# Mutating a minibinder against S-adenosylmethionine decarboxylase

The target is the S-adenosylmethionine decarboxylase proenzyme of Magnetovibrio blakemorei.

Target sequence: MEDATTPQAEPQTLYPVIDNTKDYFIERDGVRYAGNHVLVEVWDAIHLDNPTIIEAALCQGARDAGATILHSHFHHFSPYSGVSGVVVLAESHISIHTWPEKAYAAIDIFMCGDCDPHDALPSIKKALQPKSMDVSAHKRGVIK

Starting binder: GPAFTLDEMRQLSIDAPDGALADFARAYARAGGRYTPEVRRETLRIFARLDERLAEIEREYNQ

Computed backbone of the complex, before any changes:
């Protein structure tokens, strides 16, 4: 059986339109910025060789964060090797690389607009059951 | 073994300036930030090429 990377089935309801007359900057605590970039080190996790579980977790995380999914793609390097994948969002992305033999994954979450990458983490934690997640967060495009 | 070379090639194929995410970003920008049927078709081509590249890397690593 093929991996579960089926094409997006309902594109017309998920075709975001960029409003070129507005910026999508975030304003929080008196600071304006373009987006939030979160780097996640996932330690002692499971299901890191399962692209179906990983894709479901990242896509649900993106939805929980309020992001619009345009496309996703996951590649499984043989049945017992890692997964590399991406969830393409309007103006942003989630990417993942896993090493099941080390129980480790690296996740990169960048979201513009009103989306907060931290909102994606509960779904990821639930699905992959890591003992720890090291999160490094960066505001991008800060304007004062 | 080739473990670190495989890891580098996996990451570069997606994340590098000439990787799949950058290819998508350029196609999306050319369409004015619209995910049109044309952009969707190009996206499928980009990720099909990514799959071919990753399969080549996997053959080198696991063979």
């Amino acid at each position: 059986m093929e991996d579960a990377t089926t094409p997006q089935a309902e594109p017309q309801t998920l075709y975001p339109v960029i409003d070129n007359t507005k910026d999508y900057f975030i304003e929080r605590d008196g600071v304006r910025y373009a987006g939030n970039h979160v780097l996640v080190e996932v330690w002692d996790a499971i299901h890191l060789d399962n692209p179906t579980i990983i894709e479901a977790a990242l896509c649900q995380g993106a939805r929980d964060a309020g992001a619009t999914i345009l496309h996703s793609h996951f590649h499984h390097f043989s049945p017992y090797s890692g997964v590399s994948g991406v969830v393409v969002l309007a103006e942003s992305h989630i990417s993942i690389h896993t090493w099941p033999e080390k129980a480790y994954a690296a996740i990169d979450i960048f979201m513009c607009g009103d989306c907060d990458p931290h909102d994606a983490l509960p779904s990821i934690k639930k699905a992959l059951q890591p003992k720890s997640m090291d999160v490094s967060a960066h505001k991008r495009g800060v304007i004062k | 073994g080739p473990a670190f070379t495989l890891d580098e090639m996996r990451q570069l194929s997606i994340d590098a300036p000439d990787g799949a995410l950058a290819d998508f970003a350029r196609a999306y920008a050319r369409a004015g930030g619209r995910y049109t049927p044309e952009v969707r078709r190009e996206t499928l081509r980009i990720f099909a090429r990514l799959d071919e590249r990753l399969a080549e890397i996997e053959r080198e690593y696991n063979q």

Nothing here is tested at the bench: every structure and every change in binding is a model's prediction.

## Design 1: F47Y

Our template, the best design so far, is initially the starting binder. Its Phe47, in helix 2, rests on the target's His71, His73, Val86 and Val88. Does F47Y leave binding unchanged?

Prediction: No, binding drops sharply. The model cannot place the variant reliably. Tyrosine adds only a hydroxyl, which probably lacks room or a polar partner beside the valines.

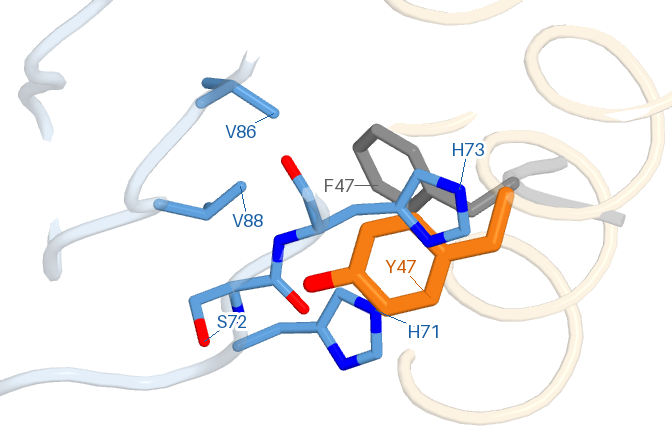
F47Y overlaid on the template's pose, with the old side chain gray, the new one orange, and target His71, His73, Val86 and Val88 blue. In every panel, a dashed line is a polar contact in that particular model; the text follows the consensus of the predictions, so the two can differ.

## Design 2: D51Q

Binder Asp51, in helix 2, hydrogen-bonds to target His73 and His75 and lies against His73. With D51Q, is binding tightened or loosened?

Prediction: Greatly loosened, by the look of it. No dependable pose emerges. Glutamine is longer and uncharged, and may not fit the histidines as this template presents itself to them.

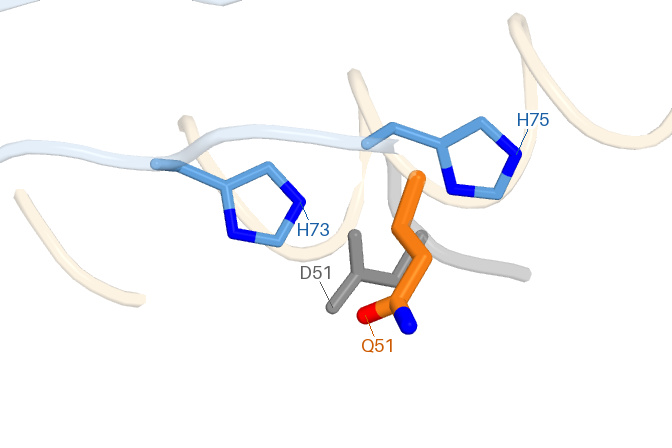
D51Q beside target His73 and His75.

## Design 3: Y35M

In the binder's connecting loop, Tyr35 leans on target Leu70 and hydrogen-bonds to its backbone. Does the Y35M variant hold on as well as before?

Prediction: No, it holds on less well. Its placement is uncertain. Methionine stays hydrophobic but has neither ring nor hydroxyl, so it plausibly anchors the loop poorly.

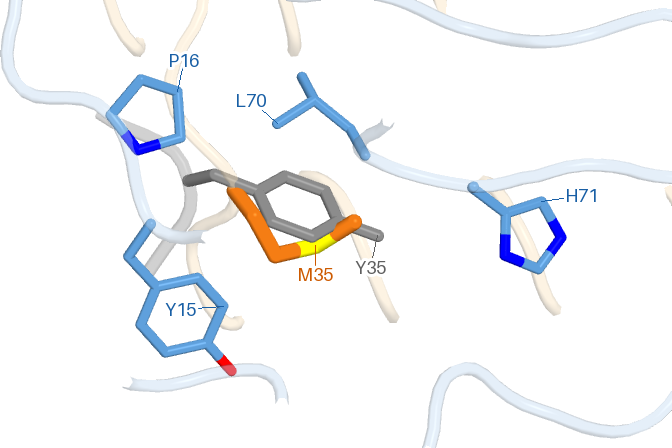
Y35M overlaid on the template's pose, near target Tyr15, Leu70 and His71.

## Design 4: L54F

Binder Leu54, in helix 2, sits against target His75 and Phe77. Is binding preserved, improved or reduced following L54F?

Prediction: Much improved. Phe54 keeps both partners, and its broad ring likely suits these aromatic neighbors. The binder shifts, bringing its Met9 onto target Phe77, Pro79 and Tyr80, while its Asp7 leaves target Trp99 and its Arg10 leaves Phe77. This becomes the template.

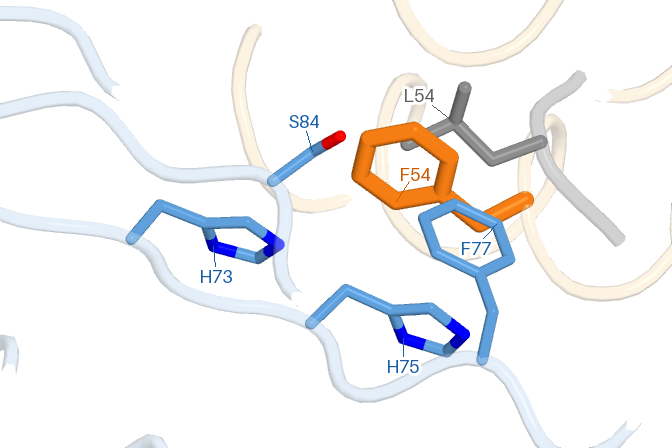
L54F among target His73, His75, Phe77 and Ser84.

## Design 5: R10Q+A29V

In binder helix 1, Arg10 now lies on target Tyr80 and Trp99 and forms a salt bridge with Glu101; Ala29 has no lasting contact. True or false: R10Q+A29V changes binding very little.

Prediction: False; binding deteriorates badly. No convincing complex forms. Losing arginine's charge is a likely cause, but valine is also a poorer helix former than alanine, and we cannot separate the two.

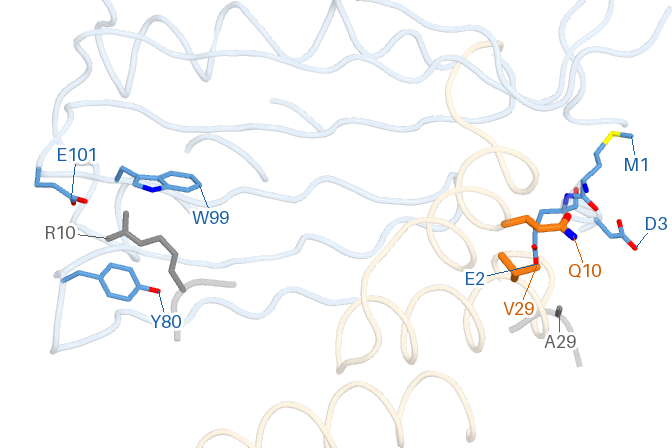
R10Q+A29V overlaid on the template's pose, with target residues including Tyr80, Trp99 and Glu101.

## Design 6: D51Q

In the Phe54 template, binder Asp51 lies against target His73 without its earlier hydrogen bonds. Does D51Q leave binding unchanged here?

Prediction: No, binding falls steeply. Again there is no reliable pose. With those hydrogen bonds already absent, their loss cannot explain the result.

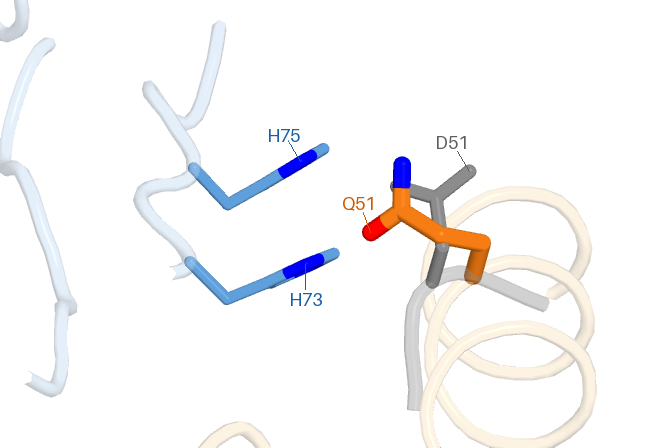
D51Q overlaid on the template's pose, beside target His73 and His75.

## Design 7: G32D+Y35F

In the binder's loop, Gly32 makes no steady contact, while Tyr35 touches target Tyr15 and Leu70 and retains its hydrogen bond to the Leu70 backbone. With G32D+Y35F, is binding tightened or loosened?

Prediction: Considerably loosened, it seems. The model cannot settle on a pose. Phenylalanine, like methionine earlier, lacks the hydroxyl, which hints that this group matters. However, replacing glycine could strain the loop by itself.

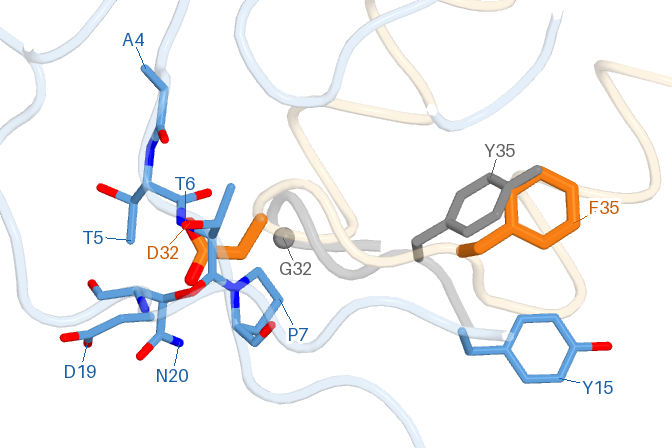
G32D+Y35F overlaid on the template's pose, with target residues including Thr6, Tyr15 and Asp19.

## Design 8: G33T

The binder's next loop residue, Gly33, only grazes target Ile18. Does the G33T variant hold on as well as before?

Prediction: No, far less well. Its docking is uncertain, and so faint a contact hardly explains why. Perhaps the turn needs backbone angles that glycine allows and branched threonine resists.

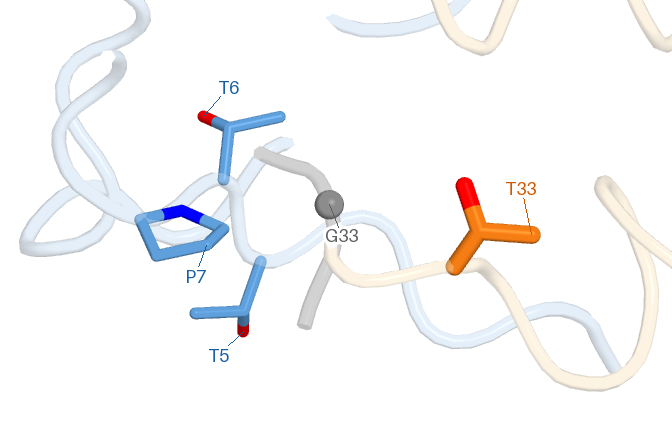
G33T overlaid on the template's pose, near target Thr5, Thr6 and Pro7.

## Design 9: I14M

Binder Ile14, in helix 1, nestles against target His97 and Trp99. Is binding preserved, improved or reduced following I14M?

Prediction: Strongly reduced. No trustworthy pose remains. Both residues are hydrophobic, so shape probably matters: compact isoleucine may fit these rings better than long, flexible methionine.

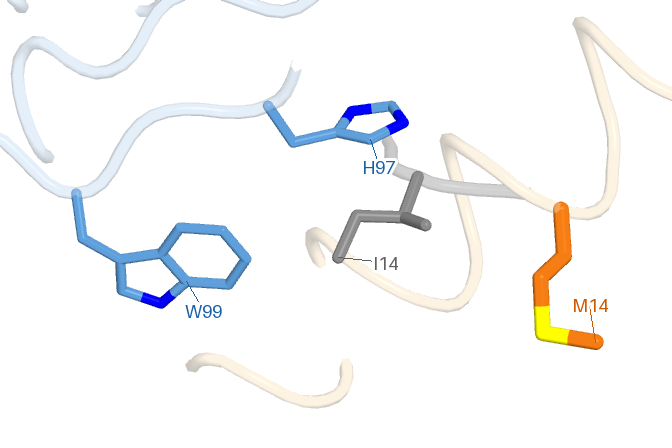
I14M overlaid on the template's pose, against target His97 and Trp99.

## Design 10: P17T

Binder Pro17, within helix 1, brushes target Val86 and His97. True or false: P17T changes binding very little.

Prediction: False; binding improves greatly. Thr17 settles onto His97 and the pose shifts. Binder Asp7 gains a salt bridge with target Lys102, while binder Arg10 and Ser13 hydrogen-bond to the target's Thr98 backbone and Ser84, respectively. Packing against target Pro79 and between binder Asp51 and target His73 is lost.

Proline lacks the backbone NH that helices use, so replacing it may let helix 1 seat better. This becomes the template.

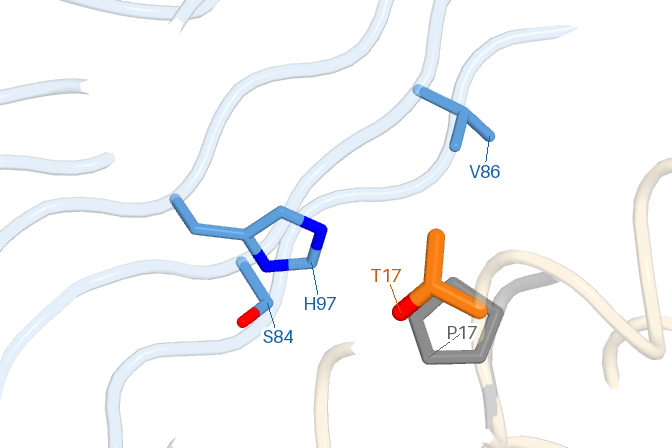
P17T near target Ser84, Val86 and His97.

## Design 11: L6M+T43S

Binder Leu6, in helix 1, contacts target Glu101, and binder Thr43, in helix 2, rests on target His71. Does L6M+T43S leave binding unchanged?

Prediction: No, binding goes down a long way. Ser43 keeps His71 and even hydrogen-bonds to it, but Met6 scarcely reaches Glu101, and the binder shifts, taking its Tyr28 off target Leu70. Lost packing may outweigh the new bond, though neither mutation can be singled out.

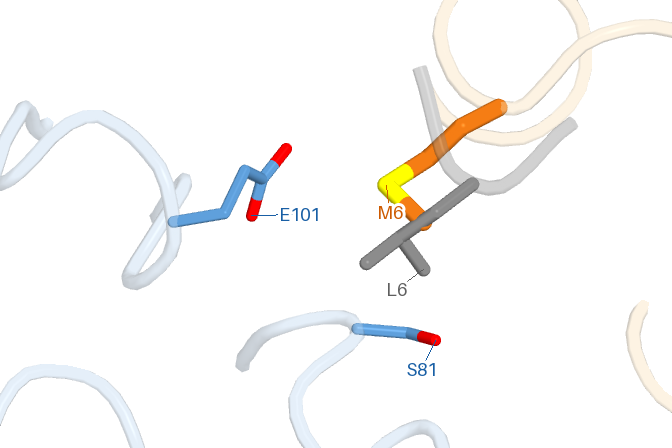
L6M, one of the two mutations, near target Ser81 and Glu101.

## Design 12: A27L+D51Q

Binder Ala27, in helix 1, has no steady target contact, and Asp51 now hydrogen-bonds to target His73. With A27L+D51Q, is binding tightened or loosened?

Prediction: Tightened, by the look of it. Gln51 packs against and hydrogen-bonds to both His73 and His75, and binder Phe54 gains target Ser84. Leu27 still makes no lasting contact.

D51Q alone fared badly in two earlier templates, so its effect appears to depend on context. The pose that came with Thr17 may suit its reach, or Leu27 may help indirectly. Both mutations enter the template.

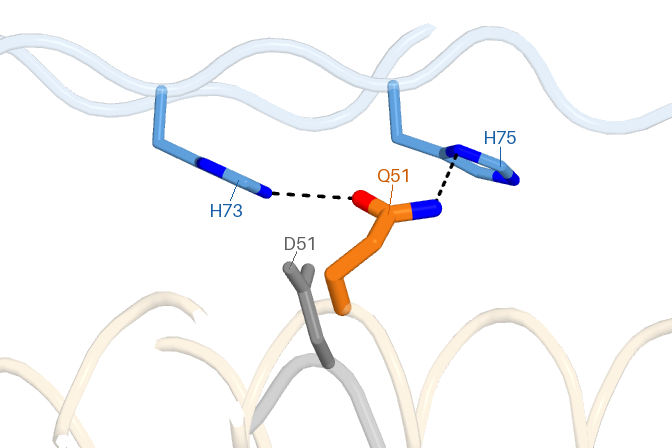
D51Q, one of the two mutations, against target His73 and His75.

## Design 13: L21F+L50I

Binder Leu21, in helix 1, rests on target Val86 and His93; binder Leu50, in helix 2, skims target His73. Does the L21F+L50I variant hold on as well as before?

Prediction: No, much less well. Phe21 adds target Ser95, and Ile50 grazes Val86. The pose shifts, creating contacts elsewhere, but target Leu70 loses its packing with binder Phe24 and Tyr28 and its hydrogen bond with Tyr35. The larger ring may lever the binder away, although Ile50 could contribute.

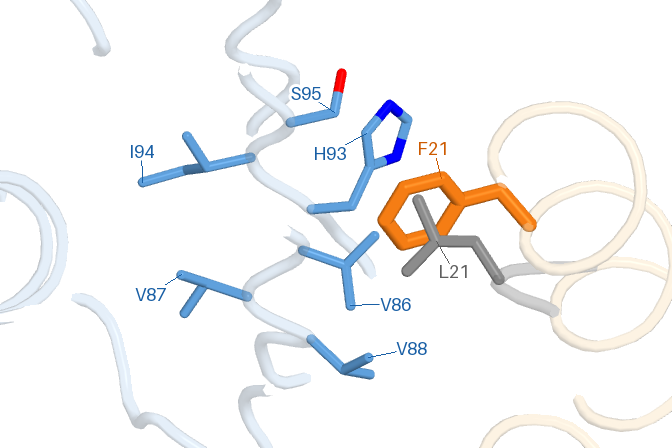
L21F, one of the two mutations, among target residues including Val86, His93 and Ser95.

## Design 14: D7E

Binder Asp7, in helix 1, forms a salt bridge with target Lys102 but sits near the like charge of Glu101. Is binding preserved, improved or reduced following D7E?

Prediction: Preserved. Glu7 has no steady contact. Losing an attraction and a repulsion together may roughly cancel, and the template stays.

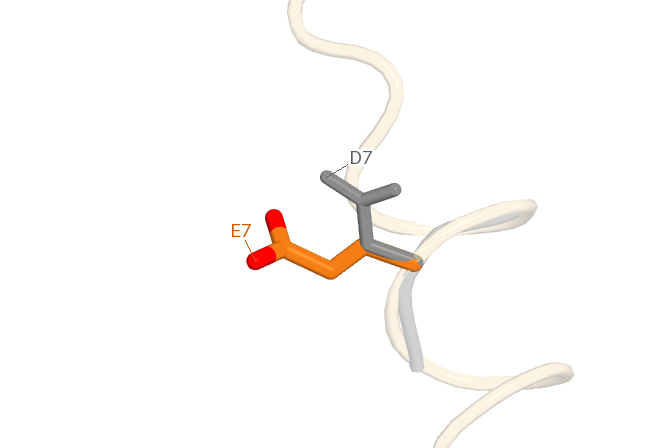
D7E with the old binder overlaid on the new pose, and no target residue close enough to draw.

## Design 15: L6R

Binder Leu6 now only brushes target Tyr80, Ser81 and Glu101. True or false: L6R changes binding very little.

Prediction: True. Arg6 packs against Glu101 and forms a salt bridge with it. Binder Arg10 gains a hydrogen bond to the target's Ser81 backbone, while binder Ile14 loses target Trp99. These changes may offset one another, or the bridge may be worth little in water. We keep Leu6.

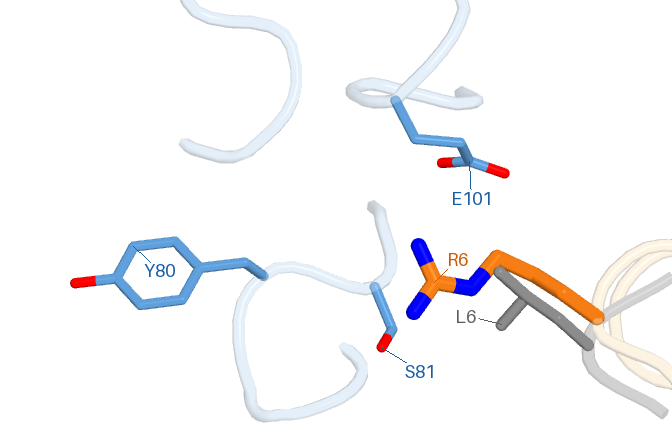
L6R near target Tyr80, Ser81 and Glu101.

## Design 16: R34W+N62D

The binder's loop residue Arg34 touches target Val17, and its Asn62, ending helix 2, hydrogen-bonds to the target's Ser78 backbone. Does R34W+N62D leave binding unchanged?

Prediction: No, binding goes down. Trp34 contacts target Glu10 instead, and Asp62 has no steady partner, perhaps because aspartate cannot donate a hydrogen bond as asparagine does. Either change could be responsible.

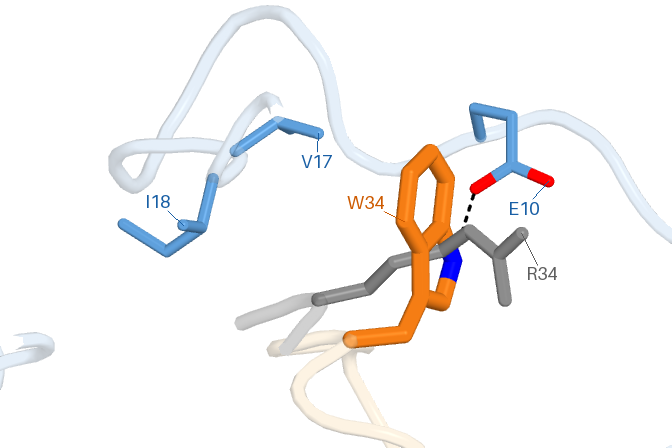
R34W, one of the two mutations, near target Glu10, Val17 and Ile18.

## Design 17: L6Q

We return to binder Leu6 and its light contacts with target Tyr80, Ser81 and Glu101. With L6Q, is binding tightened or loosened?

Prediction: Seemingly neither. Gln6 grazes Tyr80 and Glu101. Since leucine, arginine and glutamine perform alike, this position probably contributes little in this template, which remains unchanged.

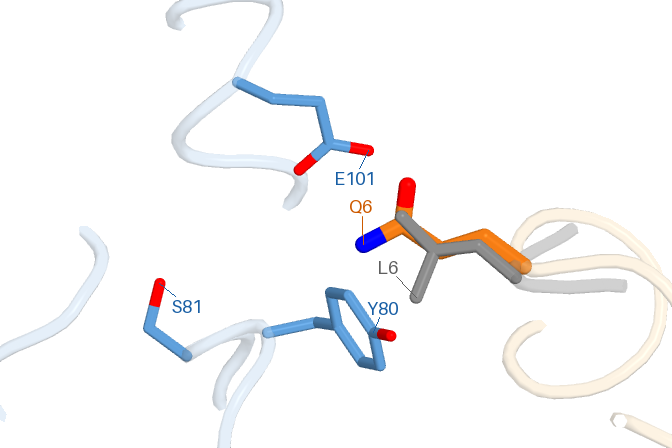
L6Q near target Tyr80, Ser81 and Glu101.

## Design 18: R40E+L44E

In binder helix 2, Arg40 has no lasting contact, and Leu44 skims target Thr6 and His71. Does the R40E+L44E variant hold on as well as before?

Prediction: Yes, about as well. Glu40 makes no steady contact and Glu44 brushes His71. Both probably face enough water to tolerate negative charge, and the template stays.

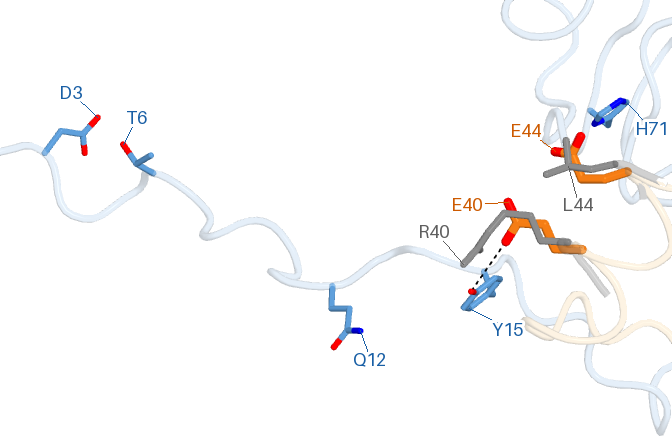
R40E+L44E with target residues including Thr6, Tyr15 and His71.

## What this target wants from a binder

The best design overall is Design 12, carrying P17T+A27L+D51Q+L54F. It has a confidently modelled interface and is predicted to bind far better than the starting binder.

Final binder: GPAFTLDEMRQLSIDATDGALADFARLYARAGGRYTPEVRRETLRIFARLQERFAEIEREYNQ

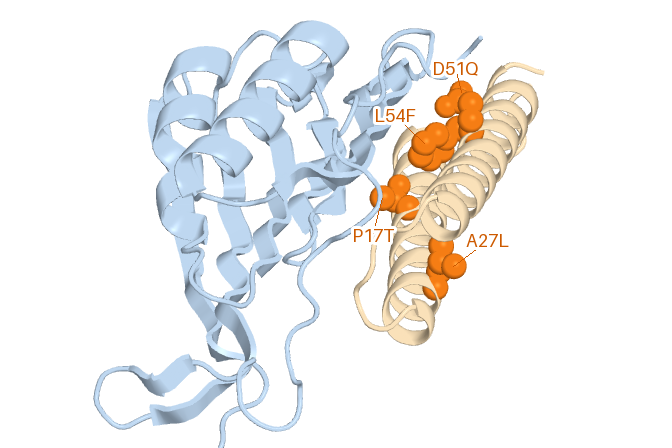
The final complex, with the target pale blue, the binder pale orange and the mutated side chains as orange spheres.

The predictions favor two helices laid across the target's strands, with closely fitted hydrophobic side chains. Binder Phe47 covers target His71, His73, Val86 and Val88, and binder Phe54 meets target His75 and Phe77. In helix 1, Ile14 suits target His97 and Trp99, Leu21 rests on Val86 and His93, and Thr17 is preferred to proline. Binder Phe24, Tyr28 and Tyr35 gather around target Leu70, and both designs that lose packing there are predicted to bind much worse.

Among polar residues, the predictions favor keeping binder Arg10 by target Glu101, along with the hydrogen bonds from binder Tyr35 and Asn62 to the target's backbone, although some of this evidence comes from paired mutations. Binder Gln51 bridges target His73 and His75, but is favored only alongside Thr17 and Leu27.

Binder positions 6, 7, 40 and 44 appear to tolerate polar or charged replacements. The predictions argue against a hydroxyl on the ring at 47, methionine at 14 or 35, threonine in place of Gly33, and accepting a new contact at the cost of established packing.